The surface covered by this antibody Fv was a helical stretch of mixed charged and greasy side chains, bordered by loops and a strand. It belonged to a BMC domain-containing protein from Chloroflexota. All structures here were computed, and every shift in binding was a prediction, not a measurement.

The target: MKGEQIMARTVGIIESRSLVDLMEATDRASKSADVRFVRYERIGEGRVATVMEGDIANLQIALEAARNGHHENGISTRLLTNVDPGLLGVFGLPGGKPWRW

The starting Fv: VH: DVQLQESGPSLVKPSQTLSLTCSVTGDSVTSRVWSWIRKFPGNRLEYMGYVDISGDPYYNPSLKSRISITRDTSKNQYYLDLNSVTTEDTATYYCANGSLSYWGQGTLVTVSA VL: DIVLTQSPATLSVTPGNSVSLSCRASQSISDGLHWYQQKSHESPRLLIKFASELVSGIPSRFSGSGSGTDFTLSINSVETEDFGMYFCQQDYELPFTFGGGTKLEIK

Predicted complex (target, then binder):
């Protein structure tokens, strides 16, 4: 297997209702495992999200760390495996436009 | 269990730099986003900015050329510097966490000749 | 910047009566609106987060409602310790902003 565009993409999502809580959770995730911050997203209903990529094992560690802060802050996480290359722009992966604050 | 306390001078002369310290106990200054807020006479509140977990600041654009927010991890403190003050900077200054759920007691700073 | 407009500026009430305070945002902020109480010589105290979530330790006579641009803080059966200033605050986007406040005073 080779070809940089064929590798399976696994994406981690950290969601919150608060920008600050999301930034704190994202920092915990980034320090806990070898994962790459992709971008922040505004995902409707007043919610914000961090998009990260990495291998499944590292993302599981990172997402656990994200949840392992102050539970009252409502951090939730999601792991998406086998992300279609055509969807990478939606998550701000190479080829997409990053959303900024 | 998080406690914040502001310290610094209560009187600053125009054109000088207003410098305040926030001492954090019950948590590490590196574990949260930390904010500065001020309240003017007449009850108007203004969010001034924050320092994030990586030590990078955000500044309200209304203050961007005059404000600096920094931290000292060994002292568990973070700081506000506001340059070139005028009497319009007279306010009560608060430190708070990023979500604004924990606040210091506030310190009144008067800018006067 | 998102402007939060609070009304009325002053609300006079007899203890035991109920009141509602208004906060209106200049654009939709979904439920990114929080309510604070500030008494003289004290720091702000968070009462309600995310428009309607009562903070632990706050009396149940306080409640919040609204989404988008129109938000209400309600106090059922006002008590004497409730008099003071009330502020709304948004964290939907930076810079975070506060409303101008409503003073709740004894009639």

Numbering runs sequentially along each chain. Binder residues carry VH or VL, and unlabelled residues are the target's. At the outset, VH lay against V20, M23, E24, D27 and H70, while VL reached R17, V20, R42, E45 and G46. Each step was compared with the template, the best design up to that point.

## Step 1: VH 53 and VL 32

The substitutions were I to R at VH position 53, in CDR-H2, and G to I at VL position 32, in CDR-L1. The variant was superior by the score and became the template. Arginine kept isoleucine's packing on E24 and D27, reached R28 and formed a salt bridge with D27, though it lay near the positive R28 and K31. VL I32 rested on G46, where glycine had made no steady contact, and new hydrogen bonds appeared to E72. Either substitution could have supplied the gain.

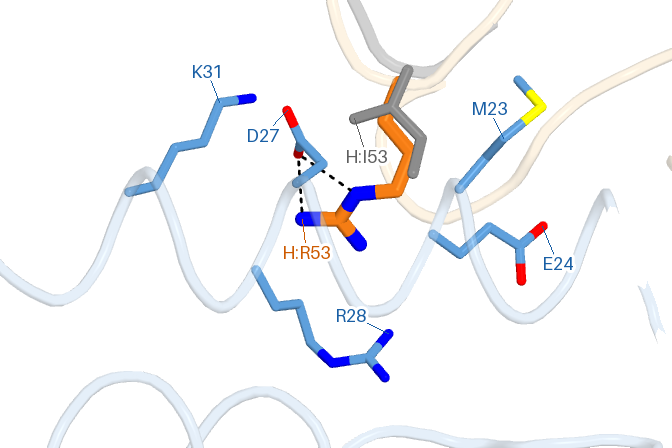
VH I to R at position 53 beside E24, D27, R28 and K31, with the old side chain gray, the new one orange and target residues blue. Throughout, dashed lines are the polar contacts of just the one model drawn; the text follows the consensus of the predictions, so the two can differ.

## Step 2: VL 31 and 92

Next came D to T at VL position 31, in CDR-L1, and Y to F at VL position 92, in CDR-L3. By the model, this design was more likely to bind, and both were carried forward. Threonine gave up aspartate's salt bridge with R17, so that pairing seemed dispensable. Phenylalanine kept the backbone hydrogen bond and packing with R42 and also touched G46, perhaps settling closer without the hydroxyl.

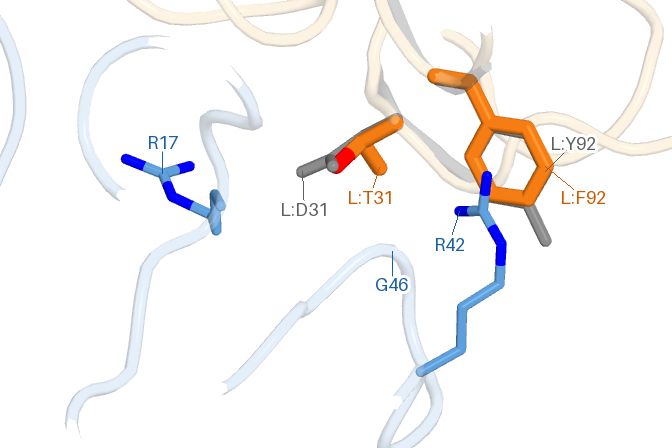
VL Y to F at position 92 and D to T at position 31, with R17, R42 and G46.

## Step 3: VL 50 and 92

F to L at VL position 50, in CDR-L2, together with F to Y at VL position 92, proved far inferior by the score. The pose shifted, and neither residue held a steady contact. VL F50 had lain against R17 and N73, and VL F92 against R42 and G46. Since tyrosine had worked at VL 92 earlier, suspicion fell mainly on leucine, which offers arginine no flat ring to lie on.

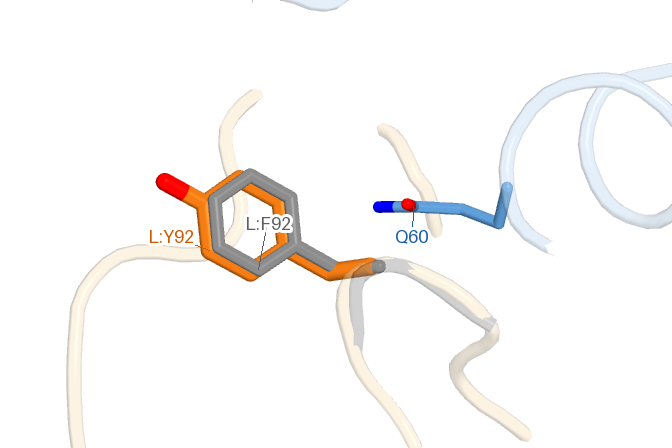
VL F to Y at position 92 with Q60, the old binder laid onto the new pose.

## Step 4: VH 53 and VL 50

With R to D at VH position 53 and F to W at VL position 50, the model made binding far less likely. Aspartate replaced the salt bridge to D27 with a like charge beside it, a plausible source of repulsion. Tryptophan still touched R17 but lost N73. The pose moved, VH R32 lost its bonds to H70 and E72, and the blame could not be divided.

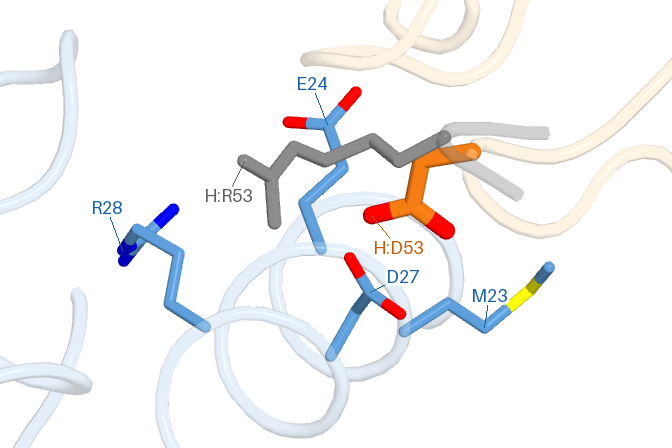
VH R to D at position 53, with M23, E24, D27 and R28.

## Step 5: VL 30

S to D at VL position 30, in CDR-L1, left the score about level, and the template kept its serine. Serine had hydrogen-bonded to the backbone of E45 and G46. Aspartate packed on both but bonded only to G46, while VH R32 lost its hydrogen bond to H70. This loop apparently tolerated either small polar side chain.

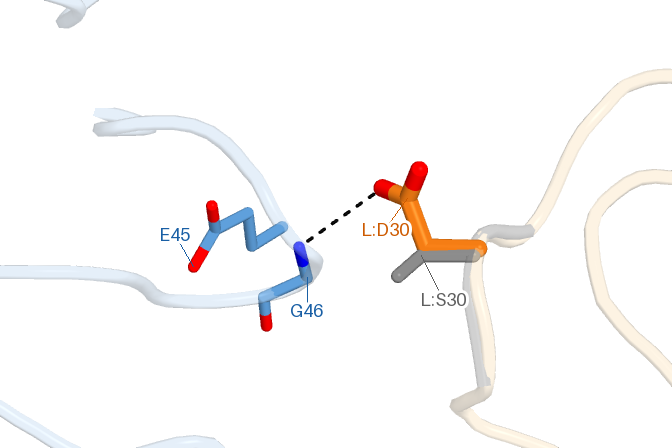
VL S to D at position 30, with E45 and G46.

## Step 6: VH 102 and VL 50

This step combined Y to I at VH position 102, in CDR-H3, with F to I at VL position 50. The result was far inferior by the score, and the model could not place the Fv reliably. VH Y102 had only grazed E72, whereas VL F50 had packed on R17 and N73, making the loss of that ring the likelier cause.

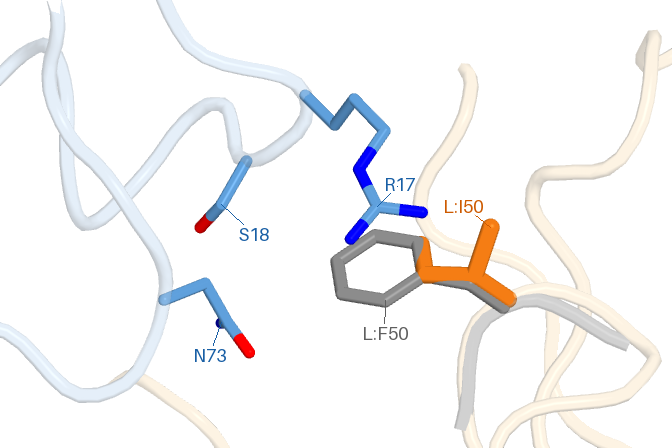
VL F to I at position 50 with R17, S18 and N73, the variant laid onto the earlier pose.

## Step 7: VH 102 and VL 32

Y to R at VH position 102 and I to V at VL position 32 gave a design less likely to bind, by the model. Arginine found no steady partner, despite the acidic E72 that tyrosine had brushed, and valine still touched G46. VH R32 gained a salt bridge with E24, but VH S101 and VL K49 lost hydrogen bonds to the loop carrying E72 and N73, which may have cost more.

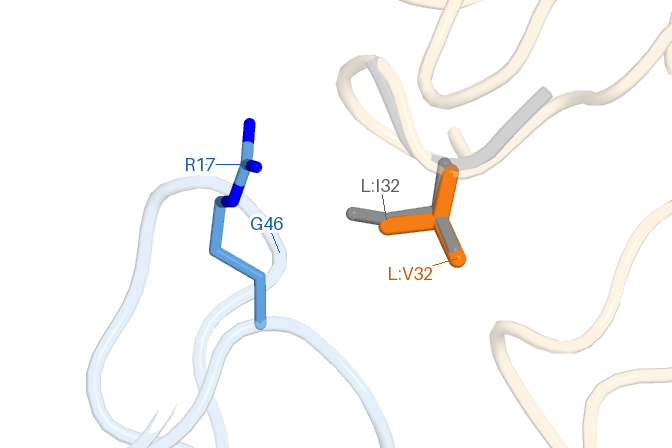
VL I to V at position 32, with R17 and G46.

## Step 8: VH 50 and VL 50

Position 50 changed in both chains, Y to L in CDR-H2 of VH and F to D in VL. By the score, the pair was far inferior. Leucine preserved tyrosine's contact with M23. Aspartate formed a salt bridge with R17, but the ring's packing disappeared, as did the bridge from VL E53 to R17. The new charge pair may simply have displaced an existing one.

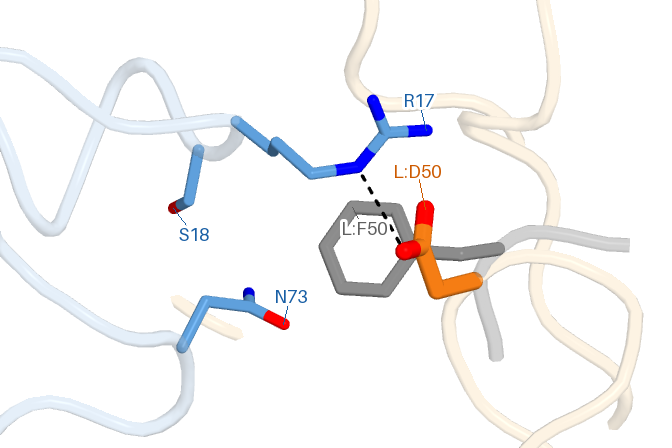
VL F to D at position 50, with R17, S18 and N73.

## Step 9: VH 32 and VL 32

After R to N at VH position 32, in CDR-H1, and I to Q at VL position 32, the Fv was far less likely to bind, by the model. No dependable pose emerged. The arginine had packed on H70, hydrogen-bonded to it and paired with E72, a reach that short, neutral asparagine would struggle to match. Glutamine also put a polar group where isoleucine had covered G46.

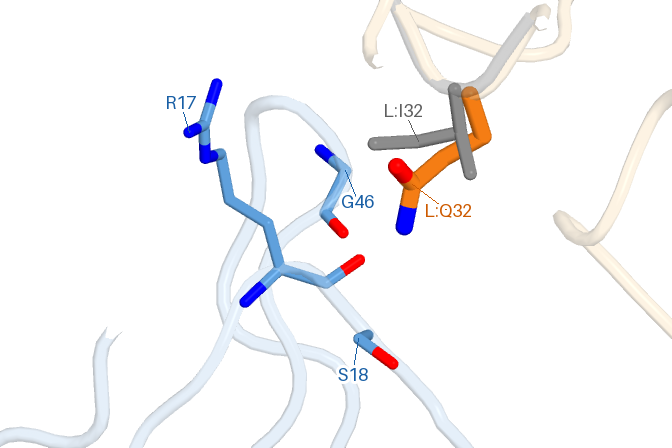
VL I to Q at position 32 with R17, S18 and G46, the variant laid onto the earlier pose.

## Step 10: VH 98

G to L at VH position 98, in CDR-H3, was far inferior by the score. Glycine had scarcely met V20, while leucine pressed on V20, M23 and E24. Yet VH R32 lost its hold on H70 and E72, and VH D52 came close to the like-charged D27. The added bulk probably wedged the surrounding loops out of position.

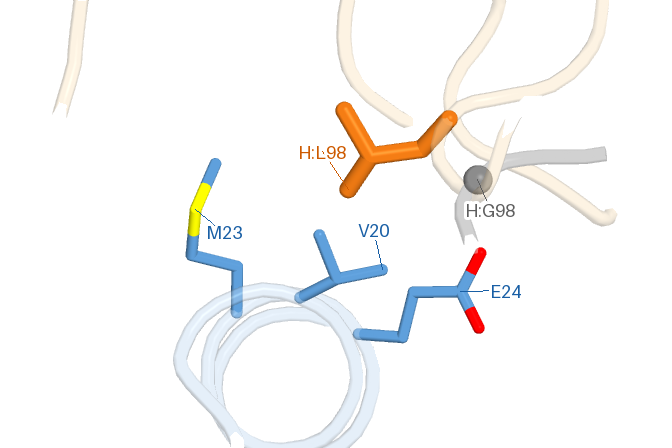
VH G to L at position 98, with V20, M23 and E24.

## Step 11: VH 32 and VL 96

The model judged binding far less likely with R to G at VH position 32 and F to L at VL position 96, in CDR-L3. The placement became uncertain. Glycine left no side chain to reach H70 or E72, and leucine shrank the ring that had covered the hydrophobic L19 and V20. Both losses could have mattered.

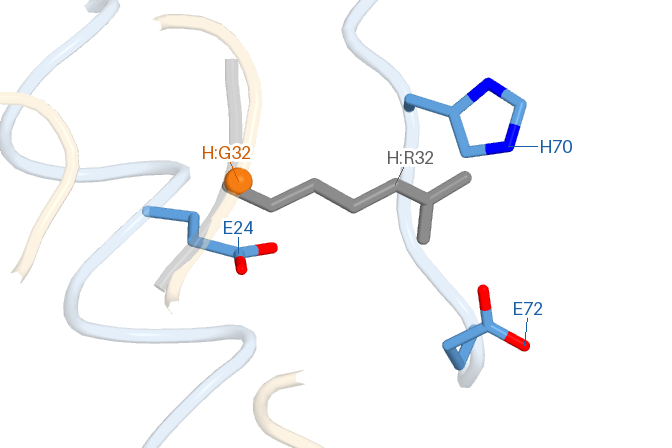
VH R to G at position 32 with E24, H70 and E72, the variant laid onto the earlier pose.

## Step 12: VH 32 and 33

Two neighbours in CDR-H1 changed, R to S at VH position 32 and V to I at VH position 33. This variant was far inferior by the score and had no trustworthy pose. Serine lacked arginine's length and charge. Valine had fitted against V20 and E24, with a backbone hydrogen bond to E24, but whether isoleucine crowded that spot remained unknown.

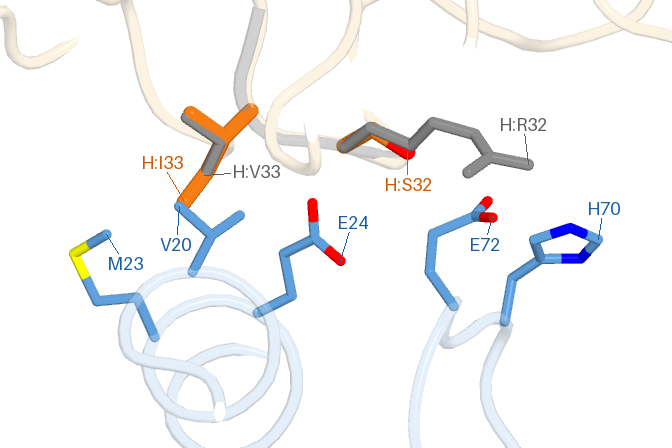
VH V to I at position 33 and R to S at position 32 with V20, M23, E24, H70 and E72, the variant laid onto the earlier pose.

## Step 13: VL 49

K to N at VL position 49, a framework residue, alone made binding far less likely, by the model. The Fv no longer settled convincingly on the target. Lysine had hydrogen-bonded to N73 and the backbone of E72. Asparagine can donate such bonds too, so the missing length or charge probably mattered.

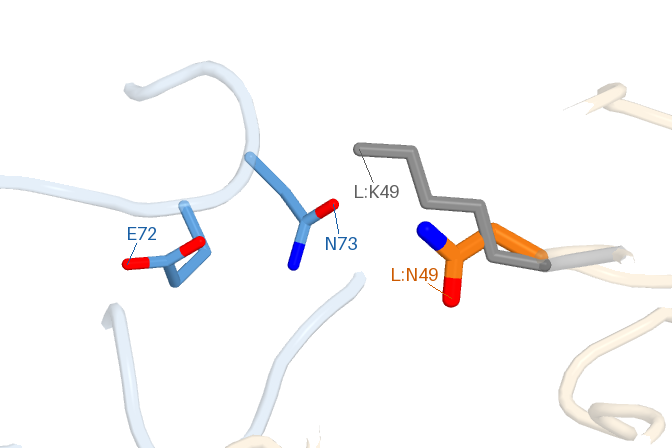
VL K to N at position 49 with E72 and N73, the variant laid onto the earlier pose.

## Step 14: VH 32 and 53

R to K at both VH positions 32 and 53 was inferior by the score. VH K53 kept the salt bridge with D27, although VH S54 lost its hydrogen bond there. VH K32 left H70 and E72 and lay against E24. With both charges preserved, the decline suggested that arginine's broad, hydrogen-bonding tip counted at one or both sites.

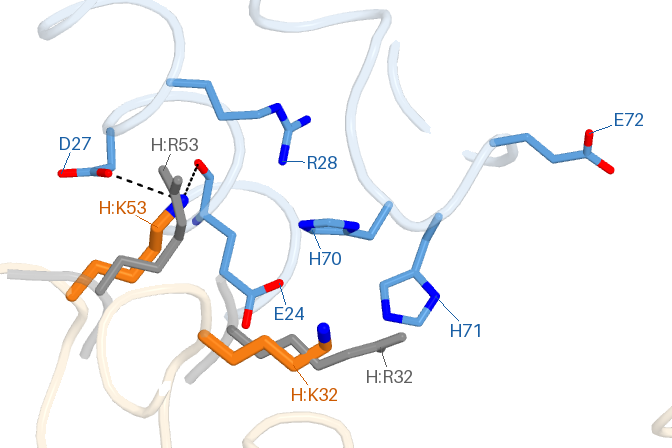
VH R to K at positions 53 and 32, with E24, D27, R28, H70 and E72.

## Step 15: VH 99

S to R at VH position 99, in CDR-H3, made the design more likely to bind, by the model, and it became the template. Serine had touched E72. Arginine instead lay along S18, V20 and D21 and formed a salt bridge with D21. That pairing apparently outweighed the bonds to E72 lost by VH R32, VH S101 and VL K49.

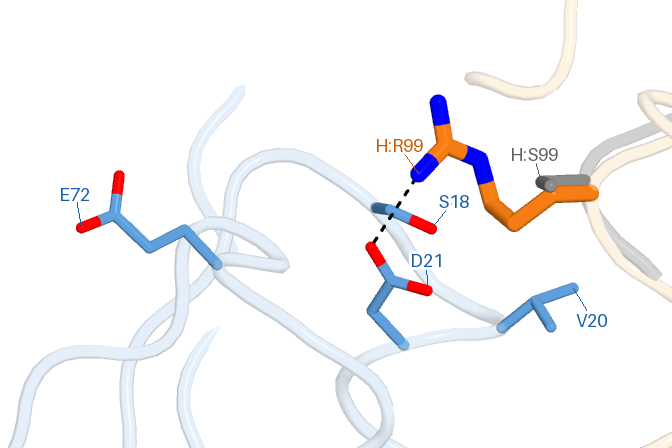
VH S to R at position 99, with S18, V20, D21 and E72.

## Step 16: VH 32

R to N at VH position 32, this time alone, was far inferior by the score. The arginine had still packed on H70 and hydrogen-bonded to it, and with asparagine no reliable pose remained. Losing this arginine could therefore have been enough to explain steps 9, 11 and 12.

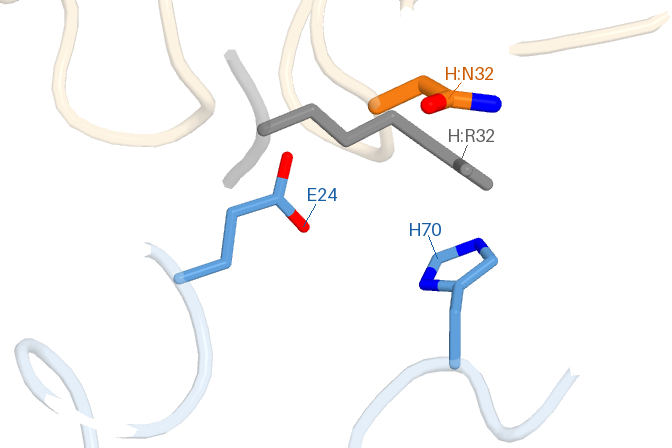
VH R to N at position 32 with E24 and H70, the variant laid onto the earlier pose.

## The design and its target

The best design came from step 15. It carried VH R53 and R99 with VL T31, I32 and F92, had a confidently modelled interface, and was far superior to the start by the score.

Its sequence: VH: DVQLQESGPSLVKPSQTLSLTCSVTGDSVTSRVWSWIRKFPGNRLEYMGYVDRSGDPYYNPSLKSRISITRDTSKNQYYLDLNSVTTEDTATYYCANGRLSYWGQGTLVTVSA VL: DIVLTQSPATLSVTPGNSVSLSCRASQSISTILHWYQQKSHESPRLLIKFASELVSGIPSRFSGSGSGTDFTLSINSVETEDFGMYFCQQDFELPFTFGGGTKLEIK

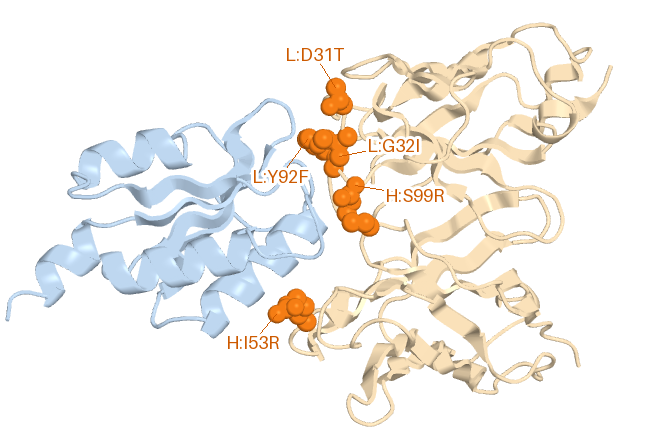
The whole final complex, target pale blue and binder pale orange, with side chains that differ from the start as orange spheres.

The predictions favored long, positive side chains around the target's acidic helix. Single substitutions supported arginine at VH 99, paired with D21, and at VH 32, against H70, as well as lysine at VL 49, although its bonds to the target did not persist. Arginine at VH 53, facing D27, had support only from paired substitutions.

Hydrophobic contacts completed the interface, with VH V33 and VL F96 on V20, VH Y50 on M23, VL I32 on G46 and VL F92 on R42 and G46. R17 seemed best served by phenylalanine at VL 50, with VL E53 supplying the salt bridge. Every replacement of that phenylalanine fared badly, though none was tried alone. VL 30 accepted serine or aspartate.

The predictions argued against bulk at VH 98, shorter side chains at VH 32 or VL 49 and, less directly, a negative charge facing D27. Extra contacts were no advantage when they appeared to dislodge the ones that held the pose.